Biochemist: What is the target, and where does the binder sit?

Structural biologist: It is a lipid/polyisoprenoid-binding YceI-like domain-containing protein from Nocardiaceae, possibly just one domain of it. A 76-residue helical minibinder covers a site made of strands, loops and a helical stretch. All structures and binding changes here are computed predictions, not laboratory measurements.

Biochemist: The target sequence is: MTTSTNDTLLKTGSWALDTAHSAVGFTIRHLGIAKVRGRFTRFETEFVVDETGAATVGATIHLDSFDTGNPDRDAHVRAADFLDVANRPTLTFRADSPVRVAETFTVAGVATLGERSTPVELEVEWGGVQEFPGTGNRHAGFSATGVIDRTALGVGPTAPGLLANSVRIELDIQLIEPA

The starting binder is: GMSEEERRAYKERFLRLFEENMAQVKTLAEAAELLRQFLIGLVFFPPADYEELRRALNRLAARRMREIARENPAQQ

Here is the predicted structure of the unmutated complex.
Amino acid sequence: MTTSTNDTLLKTGSWALDTAHSAVGFTIRHLGIAKVRGRFTRFETEFVVDETGAATVGATIHLDSFDTGNPDRDAHVRAADFLDVANRPTLTFRADSPVRVAETFTVAGVATLGERSTPVELEVEWGGVQEFPGTGNRHAGFSATGVIDRTALGVGPTAPGLLANSVRIELDIQLIEPA
Amino acid sequence: GMSEEERRAYKERFLRLFEENMAQVKTLAEAAELLRQFLIGLVFFPPADYEELRRALNRLAARRMREIARENPAQQ
Repeated sequence: MTTSTNDTLLKTGSWALDTAHSAVGFTIRHLGIAKVRGRFTRFETEFVVDETGAATVGATIHLDSFDTGNPDRDAHVRAADFLDVANRPTLTFRADSPVRVAETFTVAGVATLGERSTPVELEVEWGGVQEFPGTGNRHAGFSATGVIDRTALGVGPTAPGLLANSVRIELDIQLIEPA
Repeated sequence: GMSEEERRAYKERFLRLFEENMAQVKTLAEAAELLRQFLIGLVFFPPADYEELRRALNRLAARRMREIARENPAQQ
């Protein structure tokens, strides 16, 4: 069945993150040819639906959870020359305005790291709300992609050709319907 | 998976990029900063390659720094 008006409106309230079924991933090109993939394993979300059906959207990413599967790389990326986790422990995202969900939609907002900010636009796909097996709770699942300019956030080397300025973001987010 | 030939070409591309960037720097401070950035870039290679690449970067940087010093004798 096609979506109805009720299917395009999420229940009013605060939708909680299901961390077990959510992922924050990224890719970046090294030397123009190699893709390096990684993830952040600790994060929180804000997703609050108002009475009109519009959602306030935000996220906090704990940068010490940076993981590419290479411990030497991960330690160096957390250090002062890259993420500088000691002084800048979180990357935050805040949507510019409440968004209305649909099968596909965009979320425009600002990413902030320490004293630096850059605009980010996320392209989002939503698969509706469905009961998660064995719980009686309903979930909303979102898949999103975007690109962030790491140099605007002061992250990593800037020598030409060494490491791409654009970081591709890939998100899979499961949210639990409020009671 | 990269083949052995692809991994060798990847390392050669990294070092050639360093040489190309080094050719554009004009002061010892700029050369030192570029070296620092490429040493950070070693983390994108397997750890087994770090010592080889570090030595190559240091050797290439030292060569360029000597060229800069000859071209600008008043620079320290």

How do they meet?

Structural biologist: The binder's first helix lies against target H30, L31, I33 and the loop around L162. Its second helix reaches that loop too, along with target V36, R73, H76, D81 and F82. Each design is built on and compared with the best so far, which we call the reference.

Biochemist: Would N21L+F45H+P47K help or hurt the interaction?

Structural biologist: It is predicted to help, and becomes the reference. In the binder's third helix, P47 only grazes target D72, whereas K47 forms a salt bridge with it. H45 rests against target H30 as F45 does. L21 gives up a hydrogen bond to the backbone of target P160, and binder V43 loses its backbone bond to target R73. The new charge pair plausibly outweighs those losses, but no edit is isolated.

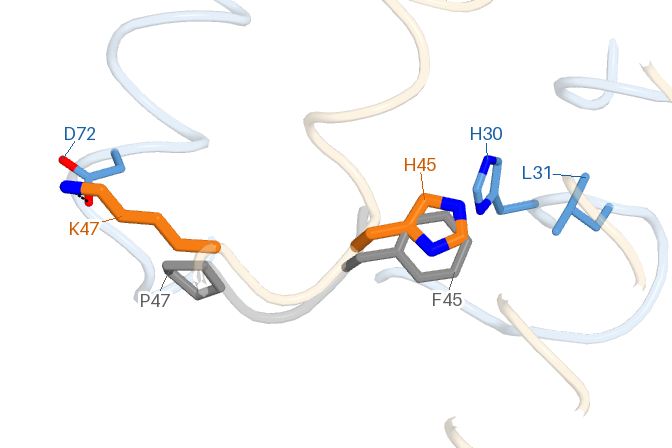
F45H+P47K near target H30, L31 and D72, with old side chains gray, new ones orange and target residues blue. Throughout, dashed lines are the polar contacts of just the one model drawn; the description keeps to bonds found in a majority of the models.

Biochemist: If I left R13Y+L17W+F44M off the panel, would I miss a better binder?

Structural biologist: No, predicted binding falls sharply. In the reference, R13 hydrogen-bonds to the backbone of target L31, L17 lies against target G161 and L162, and F44 nestles among target H30, V36, R73, F82 and L163. The edited binder cannot be placed reliably, so its contacts offer no explanation.

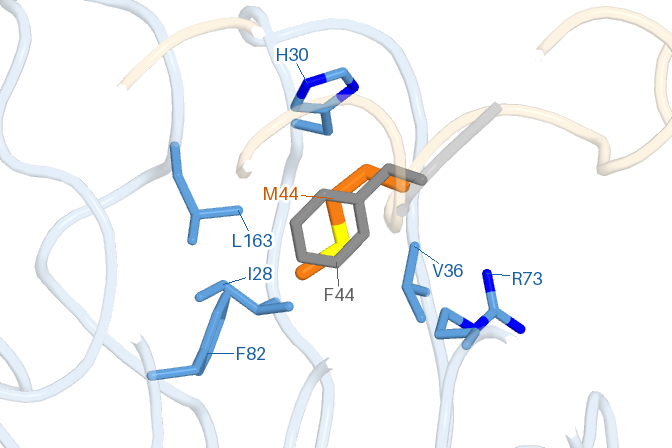
F44M among target H30, V36, R73, F82 and L163.

Biochemist: Is binding lower or higher after F14Q?

Structural biologist: Neither; it is predicted to be essentially the same, so the reference stays. F14, in the binder's first helix, touches target L31 and L162, while glutamine keeps only L31. Elsewhere, binder G41 gains a backbone hydrogen bond to target H30, binder H45 loses contact with that histidine, and binder Q37 loses a bond to target T158. These shifts may offset one another.

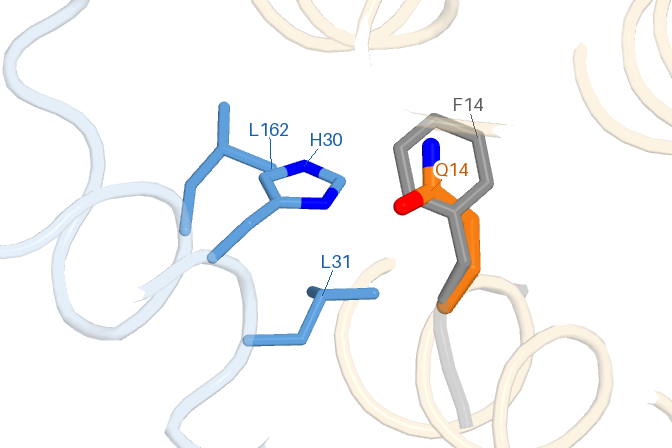
F14Q beside target H30, L31 and L162.

Biochemist: What does F38S do to the strength of the complex?

Structural biologist: It greatly weakens the modelled complex. F38, in the binder's second helix, leans on target L162, which serine scarcely reaches. A small polar group probably leaves that leucine poorly covered, and the ring may also support the binder's own fold.

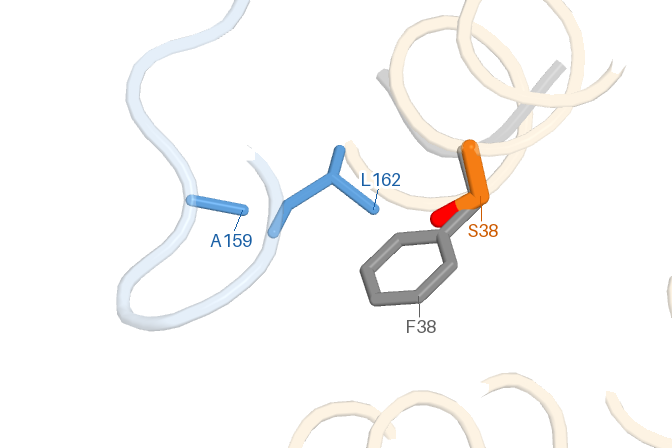
F38S beside target A159 and L162.

Biochemist: Does F14V impair binding?

Structural biologist: No, predicted binding is left intact, though the edit is not adopted. Like glutamine, valine keeps target L31 and loses L162. Together these designs suggest that binder position 14 needs neither a ring nor that longer reach.

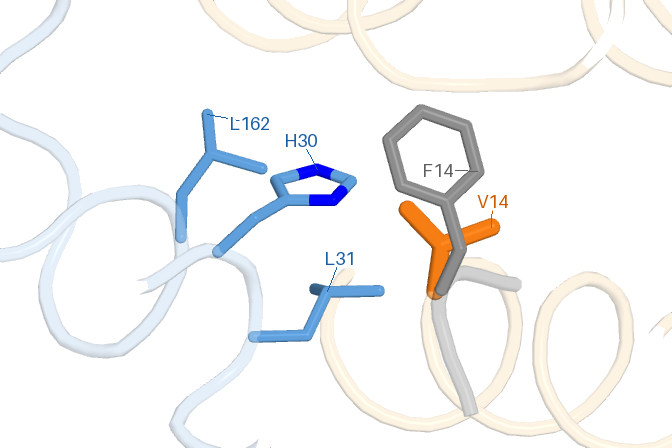
F14V beside target H30, L31 and L162.

Biochemist: What does I40W do to affinity?

Structural biologist: Nothing meaningful in the prediction, so I40 stays. Either side chain extends from the second helix onto target D81 and F82. Tryptophan trades target P157 for H76, while binder Y10 stops packing against target H30. The added bulk seems to redistribute contact without improving it.

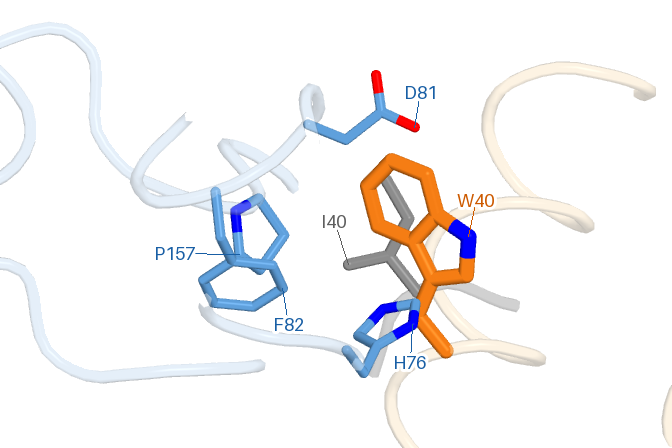
I40W with target H76, D81, F82 and P157.

Biochemist: Would F44M alone help or hurt?

Structural biologist: It is predicted to hurt. At this second-helix position, methionine keeps target H30 and L163 but loses V36, R73 and F82. It is still hydrophobic, but a slim, flexible chain probably cannot fill the space as a broad ring does. The drop is smaller than with R13Y+L17W+F44M, suggesting that the other two edits together add harm there.

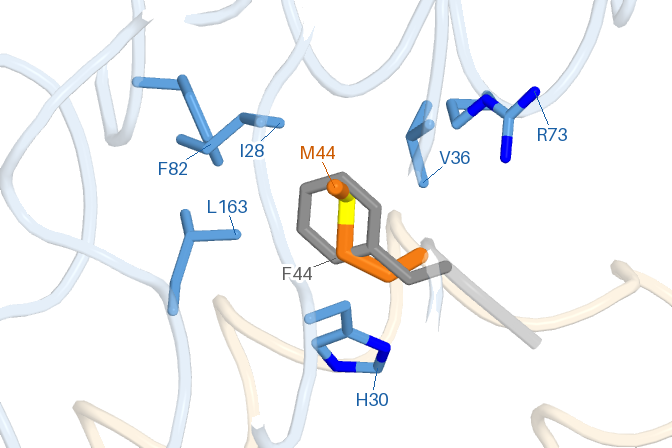
F44M with target I28, H30, V36, R73, F82 and L163.

Biochemist: Would skipping Q37Y+H45Q+Y50F mean missing a better binder?

Structural biologist: No, computed binding declines steeply. In the reference, Q37 reaches from the second helix to hydrogen-bond with the backbone of target T158 and A159. Binder H45, in a loop, touches target H30, and binder Y50 brushes target H76. No dependable arrangement emerges after the edits. Losing the glutamine amide, which suits exposed backbone, is one possible cause.

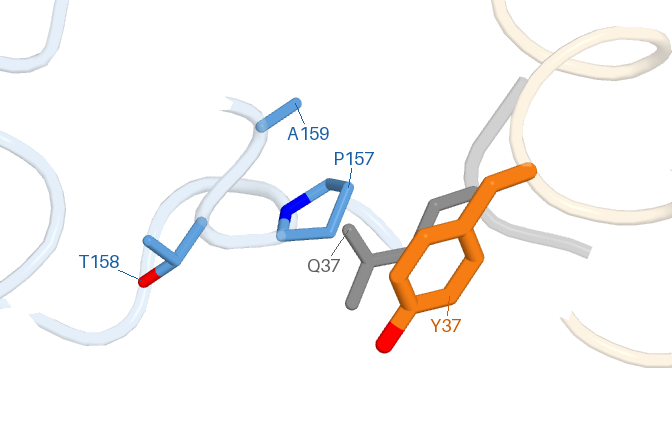
Q37Y beside target P157, T158 and A159.

Biochemist: With Y50F alone, is binding lower or higher?

Structural biologist: It is predicted to be about the same, and the reference keeps Y50. This third-helix tyrosine only skims target H76, and phenylalanine makes no lasting contact, so there seems little to lose. That points toward Q37Y, H45Q or the combination as the trouble in the previous design.

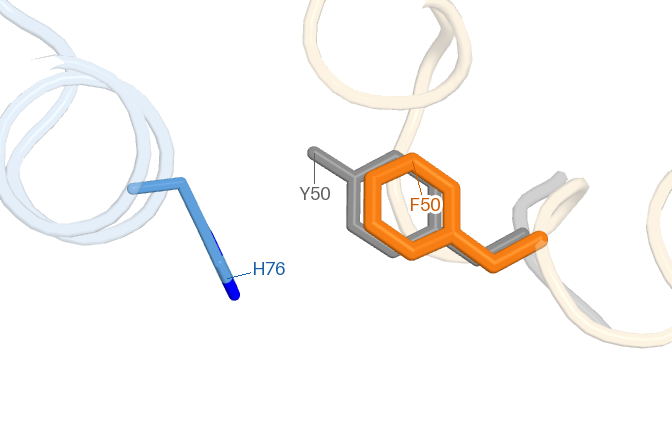
Y50F near target H76.

Biochemist: What does Y10W do to the strength of the complex?

Structural biologist: It weakens the predicted complex. Y10, in the binder's first helix, hydrogen-bonds to target H30 and lies across H30, L31, I33 and A34. Tryptophan preserves the bond and most of that packing but loses target I33. Tyrosine's shape apparently matches this surface better.

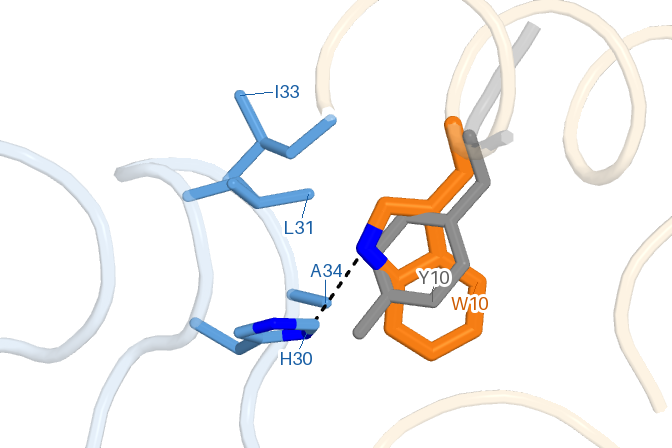
Y10W against target H30, L31, I33 and A34.

Biochemist: Does Q37Y+F44L+K47N impair binding?

Structural biologist: Yes, severely, according to the prediction. It replaces the glutamine bonded to target T158 and A159, the ring beside target V36 and F82, and the lysine paired with target D72. The binder's placement becomes too uncertain to describe new contacts. Disturbing several anchors at once could explain this, but their shares are unknown.

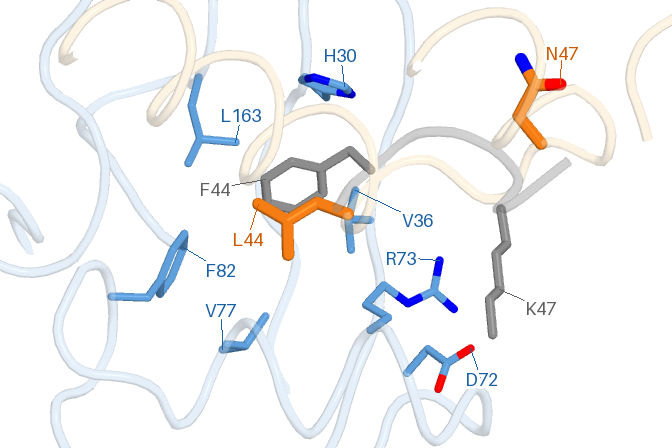
F44L+K47N with target H30, V36, D72, R73 and F82.

Biochemist: What does R13K+L17K+F44L do to affinity?

Structural biologist: It lowers expected affinity a great deal. K13 keeps the hydrogen bond to the backbone of target L31 but loses I33. K17 leaves target G161 and L162 and merely grazes P160. L44 retains only target H30 from phenylalanine's neighbours. Thinner hydrophobic packing at all three positions is the likely cost.

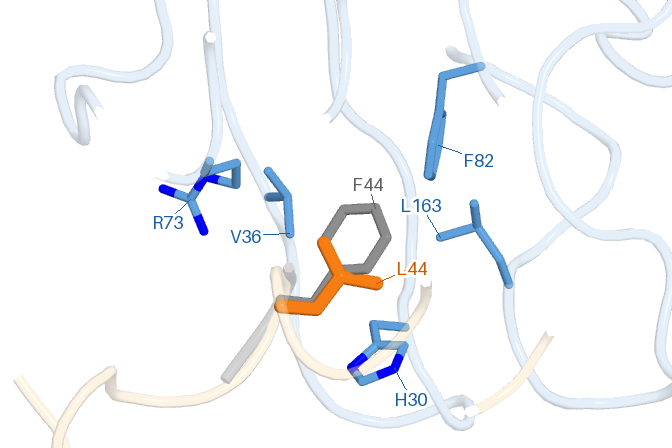
F44L among target H30, V36, R73, F82 and L163.

Biochemist: Would F44Y help or hurt the interaction?

Structural biologist: It hurts, by the prediction. Tyrosine keeps target H30, V36, R73 and L163 but loses F82. Its hydroxyl may be awkward to accommodate in these largely nonpolar surroundings, shifting the ring. Taken with F44M, this suggests that exact fit matters beyond being hydrophobic or aromatic.

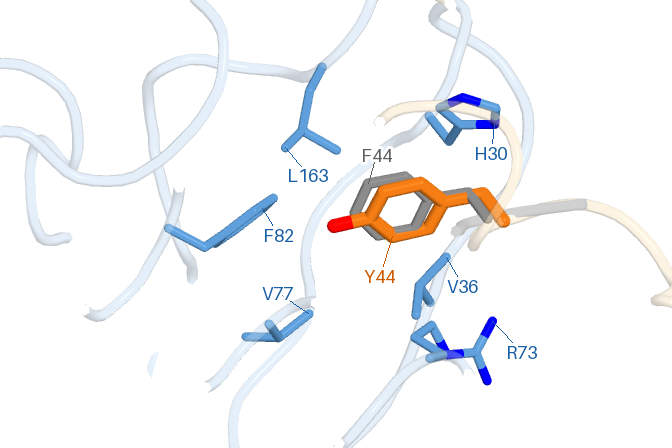
F44Y among target H30, V36, R73, V77, F82 and L163.

Biochemist: If I left V43Y off the panel, would I miss a better binder?

Structural biologist: Yes, it is predicted to bind better and becomes the reference. V43, near the end of the binder's second helix, touches only target H76. Tyrosine spreads over target D72, R73 and H76 and hydrogen-bonds to H76. A ring with a polar tip seems well suited to this polar helical face.

Other shifts may contribute. Binder Y50 now hydrogen-bonds to target N70 and rests on D72, and the backbone of binder G41 bonds to target H30, although binder Q37 loses one bond to target T158.

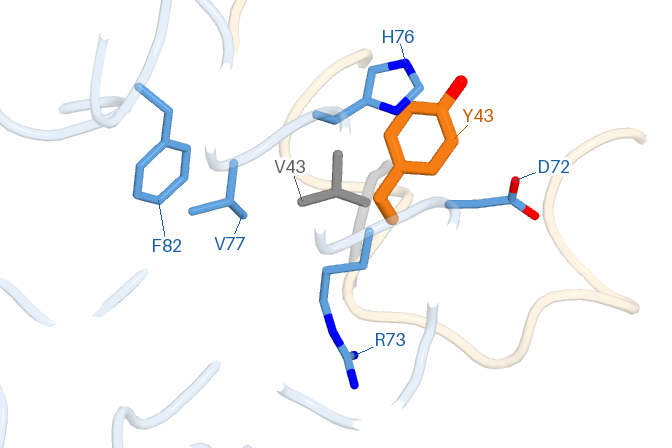
V43Y with target D72, R73, H76, V77 and F82.

Biochemist: Is binding lower or higher after L34I+F38Y+Y43L?

Structural biologist: Much lower, as modelled. L43 still touches target R73 and H76 but loses the hydrogen bond, and both it and binder Y50 lose contact with target D72. I34 gives up leucine's faint touch on target A159, while Y38 still meets target L162. Undoing the gains of Y43 probably matters, but the other edits could carry costs that the contacts do not reveal.

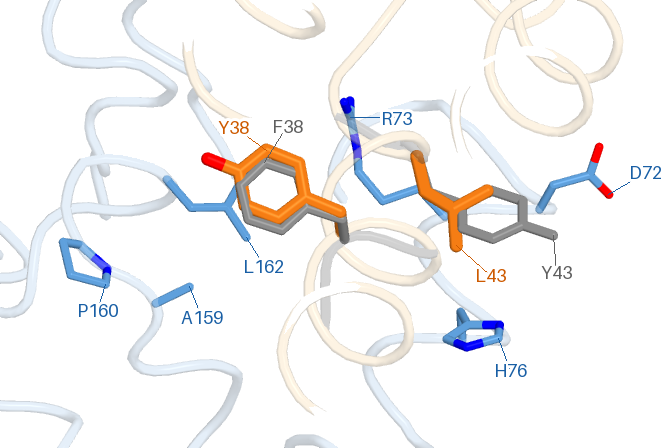
F38Y+Y43L with target D72, R73, H76, A159 and L162.

Biochemist: What does Y10K+F38Q+F44L do to the strength of the complex?

Structural biologist: It is predicted to weaken it drastically. The binder loses the rings that cover target H30, L31 and I33 from position 10, target L162 from position 38, and the hollow by target F82 from position 44. No trustworthy pose results, so lost aromatic packing is an inference, though it agrees with the single edits at those positions.

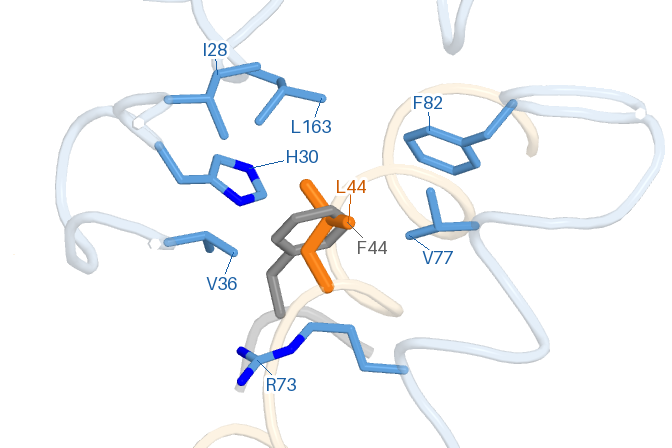
F44L near target I28, H30, V36, R73, F82 and L163.

Biochemist: Which design comes out best overall?

Structural biologist: The one carrying N21L+V43Y+F45H+P47K. It is predicted to bind far better than the start, with a confidently modelled interface. Its sequence is: GMSEEERRAYKERFLRLFEELMAQVKTLAEAAELLRQFLIGLYFHPKADYEELRRALNRLAARRMREIARENPAQQ

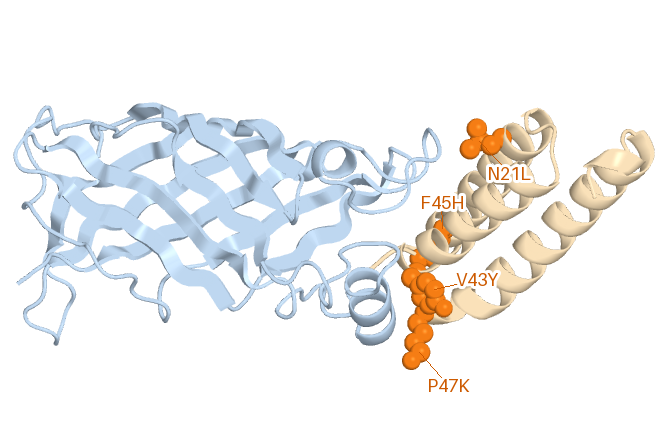
The whole final complex, with the target pale blue, the binder pale orange and side chains that differ from the start as orange spheres.

Biochemist: So what does this target want from a binder?

Structural biologist: The predictions favor closely fitting aromatics: F44 among target H30, V36, F82 and L163, F38 against target L162, and Y10 across target H30 and I33. On the target's polar helix, they favor tyrosine at binder position 43, which both packs and hydrogen-bonds.

The best design also pairs binder K47 with target D72, binder R36 with target D81, binder Q37 with the target's loop backbone, and binder L17 with target L162, though their separate contributions are not established. Binder positions 14 and 40 tolerate the replacements tried. So does position 50, but only as assessed before it gains contacts alongside Y43.

The predictions argue against shrinking F38 to serine, enlarging Y10 to tryptophan, or replacing F44, even with something as similar as methionine or tyrosine.